Designing an antibody against a winged helix-turn-helix domain

The target is a winged helix-turn-helix domain-containing protein from Bacteroidota, and the binder is an antibody Fv. Every structure and binding outcome here is computed, not measured.

Target: MFTLGPVLFDAKNRKLIINGKTIDLTGTESRVLLIFASSPNKTVERSRLQKEIWEDEGVIVGRSLDMFISKLRKKLEPDPNINIVVIRGKGYRLEVNS

Starting design: VH: QVQLQESGPGLVKPSETLSLTCTVSGGSISSGYYYWGWIRQPPGKGLEWIGSINYRGTTDYNPSLKSRVTISVDTSKNQFSLKMNSMTAADTAVYYCARDGGGDDDYDDGDFVSALDYWGQGTLVTVSS VL: QSALTQPPSVSGAPGQRVAISCTGSSANSDLELIIHWYQQLPRTAPKLLIYGDDKRPSGVPDRFSGSQSGTSASLVITGLQPEDEADYFCQSLDFRLSADVFGTGTKVTVL

Structure prediction before any mutation:
């Protein structure tokens, strides 16, 4: 269980609890958020995300990473205090209490 | 408004290389995280994605075409290009360029990723001996 | 590589409702599809009609709607008009290959 400001992330059950509502995450979305939740407010390099999301199942390439970032941003939209921001030329950062 | 225009030869001999250029106006390749794609359509048939490239030169290719396709970008000319080797009659098609929603900071919602929102008018390429 | 299958044709009278299915068939069909729809009028380039399963770009009439459930998506045209006679394609990203995949295409005929 991770606490991201007022948002609760249950990585084991792939659930996001936001504004009193439970939102389901896909397996890939939950893995992406887990990497960010382990390093909140810190830049996560694009190469790390590409390598670690699928672990032994391969490397995420190309636009597929950006797709999963976009899907996760949409699920986080109900709370404006939590955002996934691009760090141009480097990667992404989960900002909490921005 | 973003506009795309294909240019290149309309006739290619078998076994030779196709070279096409897409010129972007009304927007900048280097100003966003869009991808820029090539799509083809044989006469009377469906659409086939060839590949896409972003301003950094990161490419995605159709696995069935990858061995003979190279896509490149020239941000100083606001252009991206397609080269396809070993052309055959089966490669006769209308070739389109298009803008692809693939960037992480270009959208207020995540549902626009991979959508092709601006298309060129297309150019017919005939492969004939 | 993923495949997106559509019926080859559908037809309806003016004012009627038609629906076009788009069905995915691959090992990557584990419920992570995002479907876009394109309209292609005769001798023109395709035009984005629906994105993100159910969203309309500016200028697309609200008689066009989309939905997605599991490995299948649907484009619905209500109040069918003669100018809707065109080819319609679905499209998605195969996320394991980072490859765009177009559906097989559906010709809509207005009777």

Numbering runs sequentially along each chain. Antibody residues are marked heavy or light; all others are the target's.

At the start, heavy D60, heavy D100 and light D100 form salt bridges with the helical residue R63. Light F95 rests against W54, M67 and F68, light E32 hydrogen-bonds to T26 and T28, and heavy Y33 lies against R88. Each candidate is built on, and compared with, the best design so far, called the template.

1. Would heavy F to Y at position 112, with light L to D at position 31, be expected to raise or lower binding? Raise it greatly. Neither original residue makes steady contact. In a shifted pose, heavy Y112 (CDR-H3) packs against R63, D66 and M67, its backbone bonding to S70. Light D31 (CDR-L1) hydrogen-bonds to T26 and T28 and touches F68, despite the like charge of nearby E29. Either mutation could be responsible, and both enter the template.

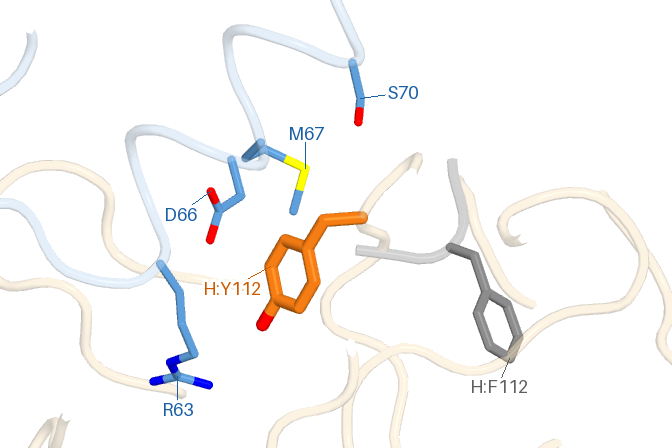
Heavy F to Y at position 112 beside R63, D66, M67 and S70, with the old binder laid onto the new pose (old side chain gray, new orange, target residues blue). The close-ups each come from a single predicted structure, whose polar contacts are dashed; the text follows the consensus of the predictions, so the two can differ.

2. Can heavy S to T at position 52, with light D to N at position 30, be regarded as beneficial? No, the pair is predicted to be detrimental. Heavy T52 (CDR-H2) sits closer against R63, but neutral light N30 gives up the aspartate's salt bridge to R14 and hydrogen bond to the G27 backbone, which probably costs more.

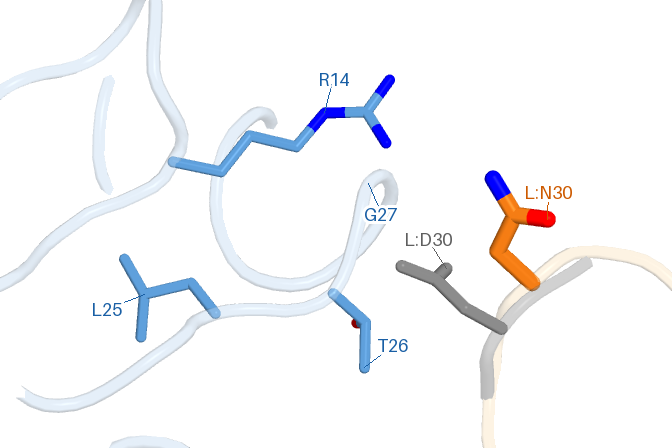
Light D to N at position 30, with R14, T26 and G27.

3. Does a candidate with heavy S to R at position 52 and light D to G at position 31 outperform the template? No, it is predicted to fall far short, and no reliable pose emerges. Arginine may crowd and repel R63, while glycine has no side chain to bond with T26 and T28.

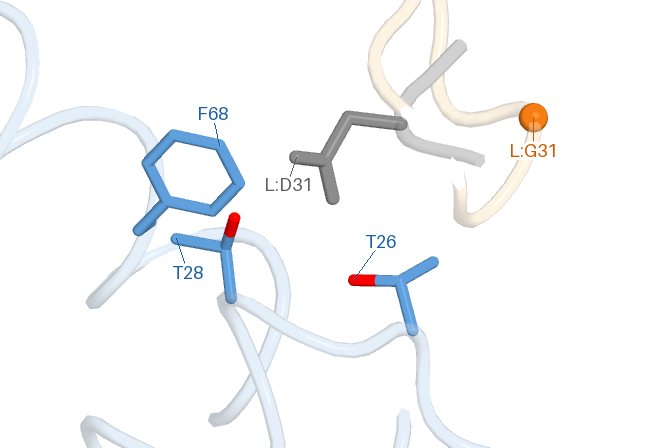
Light D to G at position 31, laid onto the template's pose, with T26, T28 and F68.

4. Is light D to I at position 31, with light D to H at position 94, bad news? Yes, predicted binding suffers. Light residue 94 (CDR-L3) only grazes S64 either way. Nonpolar light I31 loses the bonds to T26 and T28, making it the likelier cause.

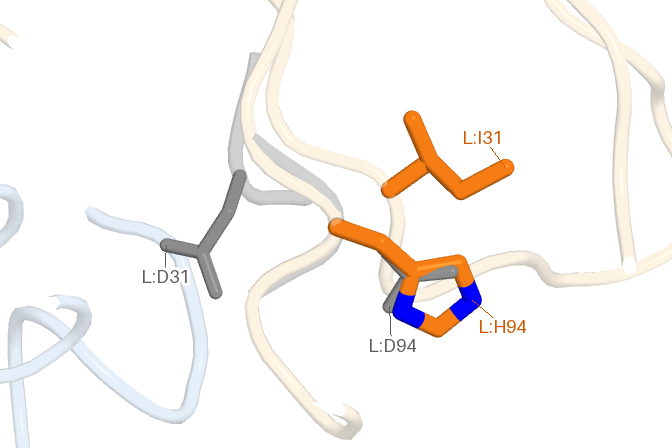
Light D to I at position 31 and D to H at position 94, with the old binder laid onto the new pose and no target residue close enough to draw.

5. Should we expect heavy S to A at position 30 and heavy Y to D at position 33 to leave binding intact, or change it? Leave it about intact. In CDR-H1, heavy residue 30 loses its backbone bond to R88, and heavy residue 33 trades packing on V86 and R88 for a salt bridge to R88. These may offset each other. The template stays.

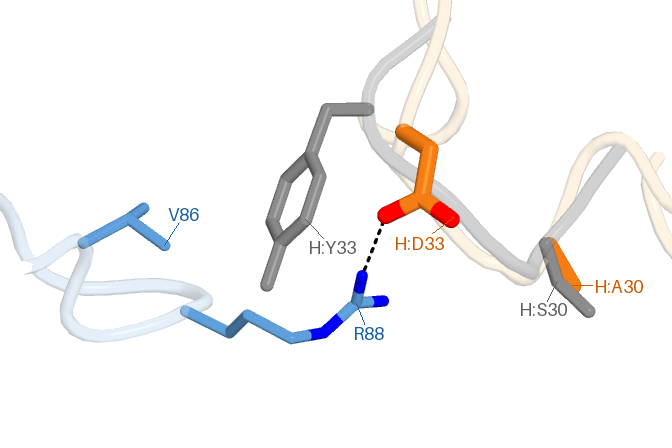
Heavy S to A at position 30 and Y to D at position 33, with V86 and R88.

6. Would heavy Y to L at position 112, with light L to V at position 93, raise or lower predicted binding? Lower it sharply, leaving the pose uncertain. Both original residues pack against R63 and M67, and smaller side chains may leave that helix surface poorly covered.

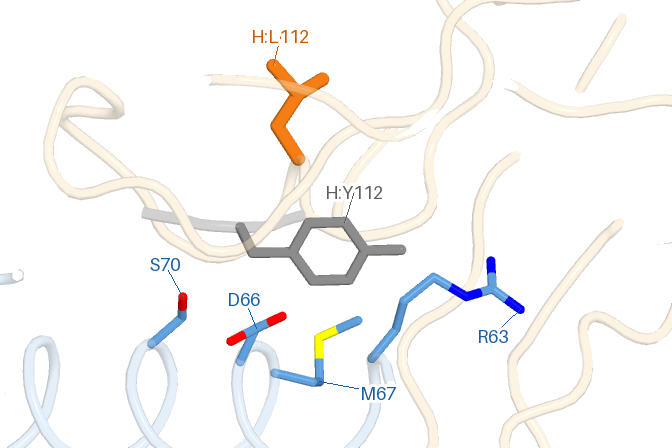
Heavy Y to L at position 112, laid onto the template's pose, with R63, D66, M67 and S70.

7. Is heavy R to N at position 56, with light D to Q at position 100, beneficial? No, it is modelled as detrimental. Heavy residue 56 loses its hold on G89, and the pose shifts. Uncharged light Q100 merely brushes R63, and the missing salt bridge plausibly contributes.

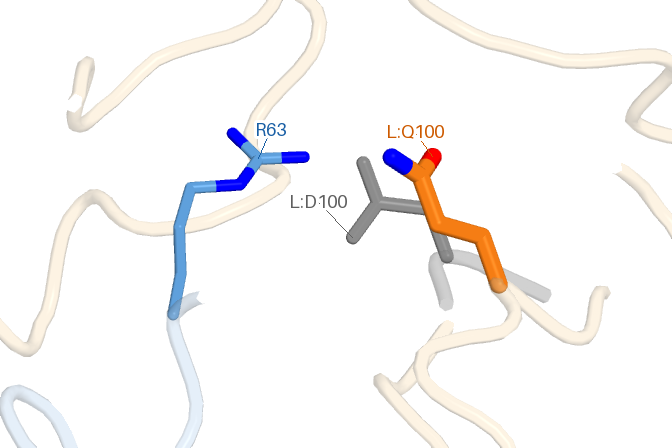
Light D to Q at position 100, with R63.

8. Does heavy S to Q at position 30, with light S to Y at position 98, outperform the template? No, it is expected to do far worse, with no dependable pose. Heavy S30 bonds to R88 through its backbone, and light S98 hydrogen-bonds to the R63 backbone. Such close approaches may leave little room for larger residues.

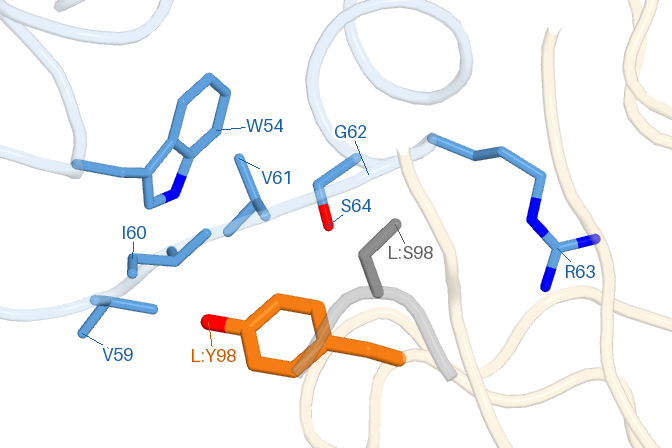
Light S to Y at position 98, with W54, V61, G62, R63 and S64.

9. Is heavy Y to E at position 35, with heavy D to Y at position 60, bad news? Yes, predicted binding suffers badly, and the placement is unclear. Heavy Y35 hydrogen-bonds to R46 and D66 and packs on R63; glutamate could repel D66. Tyrosine also cannot replace the salt bridge from heavy D60 to R63.

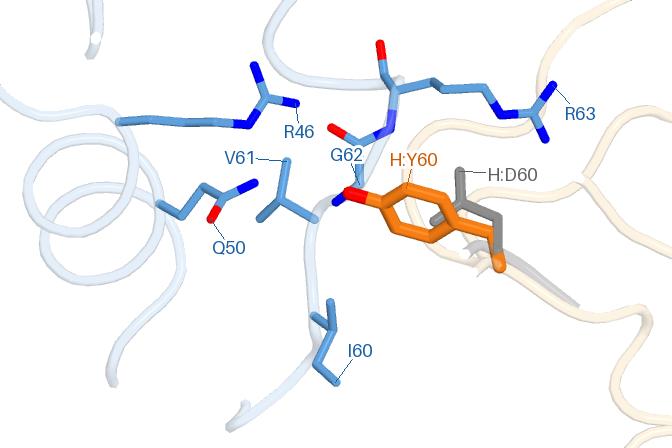
Heavy D to Y at position 60, laid onto the template's pose, with R46, G62 and R63.

10. Should we expect heavy D to R at position 60 and heavy Y to Q at position 112 to preserve binding, or change it? Change it, much for the worse, with no trustworthy pose. A positive charge replaces an acidic partner of R63, and the ring covering R63, D66 and M67 disappears. Either could explain the drop.

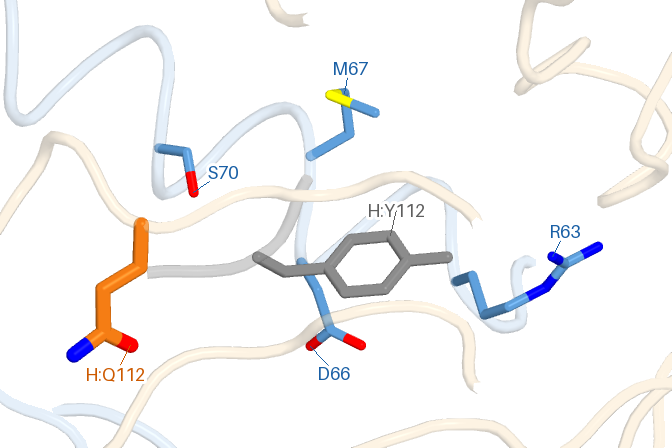
Heavy Y to Q at position 112, laid onto the template's pose, with R63, D66, M67 and S70.

11. Would heavy V to T at position 113, with light F to P at position 95, be expected to raise or lower binding? Raise it greatly. Heavy residue 113 loses only a faint touch on M67. Light P95 keeps the backbone bond to S64 and packs on M67 and F68, where phenylalanine met F68 and K71. Proline may stiffen CDR-L3 in a useful shape, though neither mutation is tested alone. Both join the template.

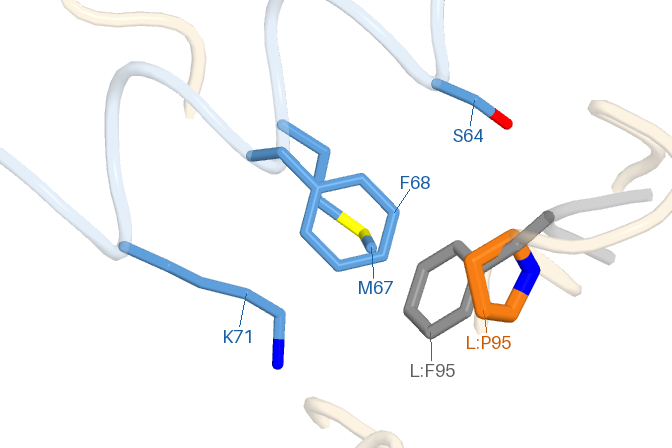
Light F to P at position 95, with S64, M67, F68 and K71.

12. Can heavy Y to W at position 33, with heavy D to T at position 100, be considered beneficial? No, it is predicted to be very detrimental. The pose shifts, and tryptophan keeps R88 but loses V86. Heavy T100 (CDR-H3) cannot form the aspartate's salt bridge to R63, probably the greater loss.

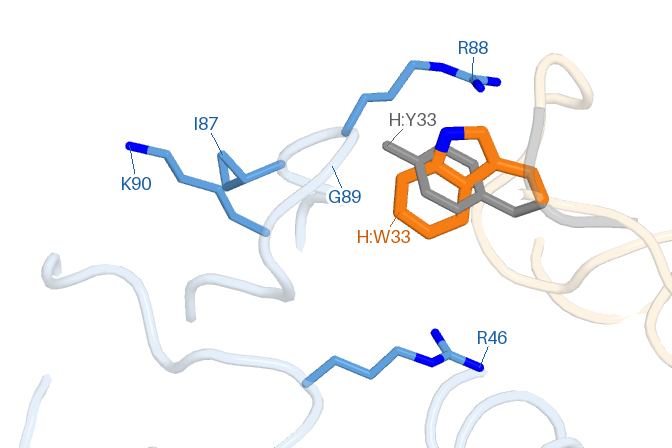
Heavy Y to W at position 33, with the old binder laid onto the new pose, near R46, R88 and G89.

13. Does light D to L at position 31, with light E to A at position 32, outperform the template? No, its modelled binding is far weaker. Light A32 retains the backbone bond to K71, whereas light L31 loses the bond to T26 and scarcely reaches F68. This again suggests that the threonine patch prefers a polar partner.

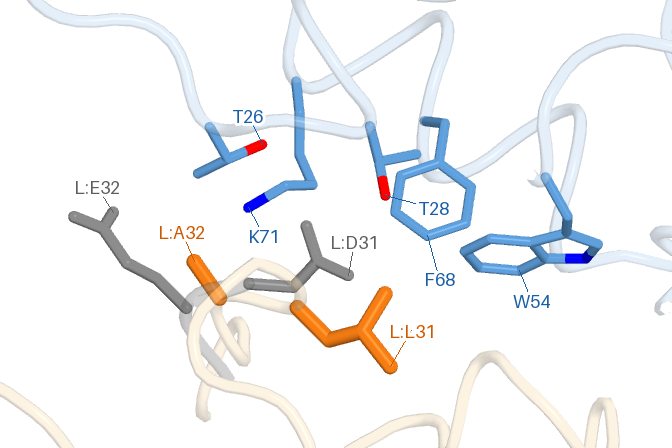
Light D to L at position 31 and E to A at position 32, with T26, T28, F68 and K71.

14. Is heavy Y to R at position 33, with heavy R to T at position 56, bad news? No, the prediction is roughly neutral. Contacts from these positions to V86, R88 and G89 vanish, while hydrogen bonds appear elsewhere, to S70, T28 and W54. The lost contacts seem dispensable, which points toward light Q100 as the problem in candidate 7. The template is kept.

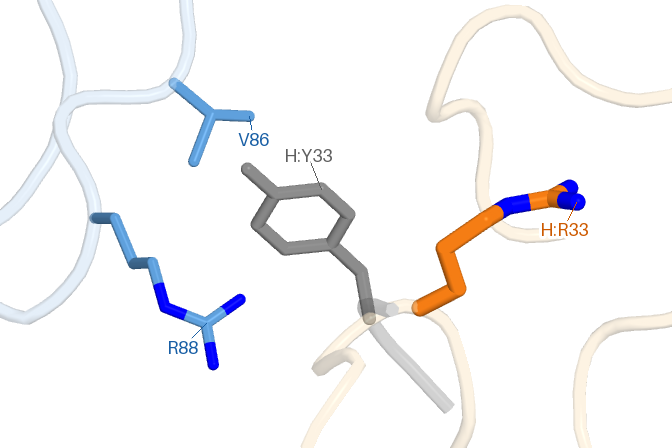
Heavy Y to R at position 33, with V86 and R88.

15. Should we expect heavy S to L at position 31 and heavy Y to D at position 112 to leave binding intact, or change it? Change it, greatly for the worse, with the pose unresolved. Heavy S31 hardly meets R88, so suspicion falls on heavy D112, which removes the ring from M67 and brings negative charge near D66.

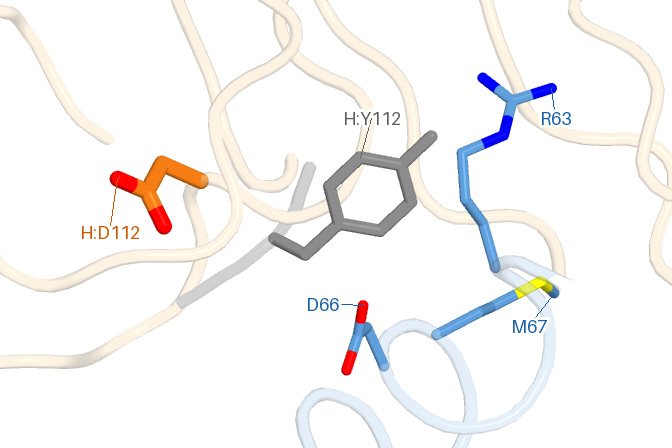
Heavy Y to D at position 112, with R63, D66 and M67.

16. Would heavy G to Y at position 32, with light D to H at position 30, raise or lower predicted binding? Lower it steeply. Heavy Y32 packs on V86 and R88, but the glycine's backbone bond to R88 goes, as do neighboring contacts with that arginine. Light H30 loses R14, T26 and G27. Both mutations may contribute.

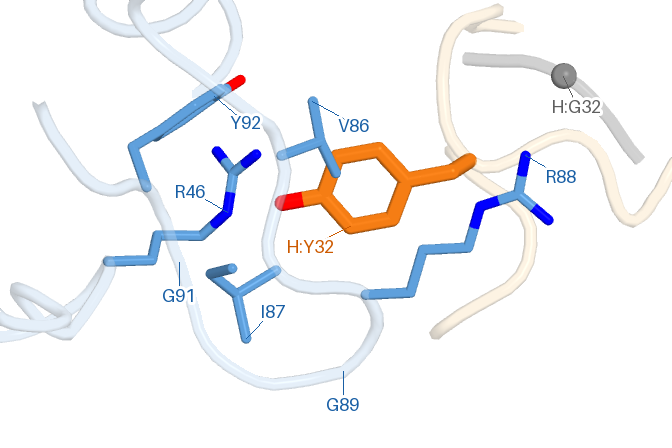
Heavy G to Y at position 32, with the old binder laid onto the new pose, near V86, R88 and G89.

The best design is candidate 11, carrying heavy Y112 and T113 with light D31 and P95. It is predicted to bind far better than the start, with a confidently modelled interface.

Final design: VH: QVQLQESGPGLVKPSETLSLTCTVSGGSISSGYYYWGWIRQPPGKGLEWIGSINYRGTTDYNPSLKSRVTISVDTSKNQFSLKMNSMTAADTAVYYCARDGGGDDDYDDGDYTSALDYWGQGTLVTVSS VL: QSALTQPPSVSGAPGQRVAISCTGSSANSDDELIIHWYQQLPRTAPKLLIYGDDKRPSGVPDRFSGSQSGTSASLVITGLQPEDEADYFCQSLDPRLSADVFGTGTKVTVL

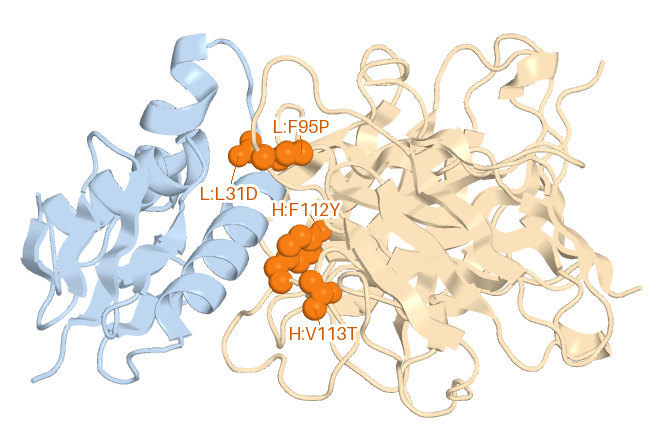
The whole final complex, with the target pale blue, the binder pale orange and side chains that differ from the start as orange spheres.

What does this target want? Because the mutations come in pairs, each preference is an inference. The predictions favor surrounding R63 with acidic side chains at heavy 60, heavy 100 and light 100, supported by heavy Y35. Along the same helix, they favor tyrosine at heavy 112, leucine at light 93 and proline at light 95 against M67 and its neighbors, with a small serine at light 98 against the target's backbone. Aspartates at light 30 and 31 suit R14 and T26. Near R88, heavy 33 and 56 appear more forgiving, while heavy 32 seems best left as glycine.

The predictions disfavor neutralizing or reversing the charges facing R63, removing the ring at heavy 112, putting nonpolar residues at light 31, and adding bulk where the two backbones come close.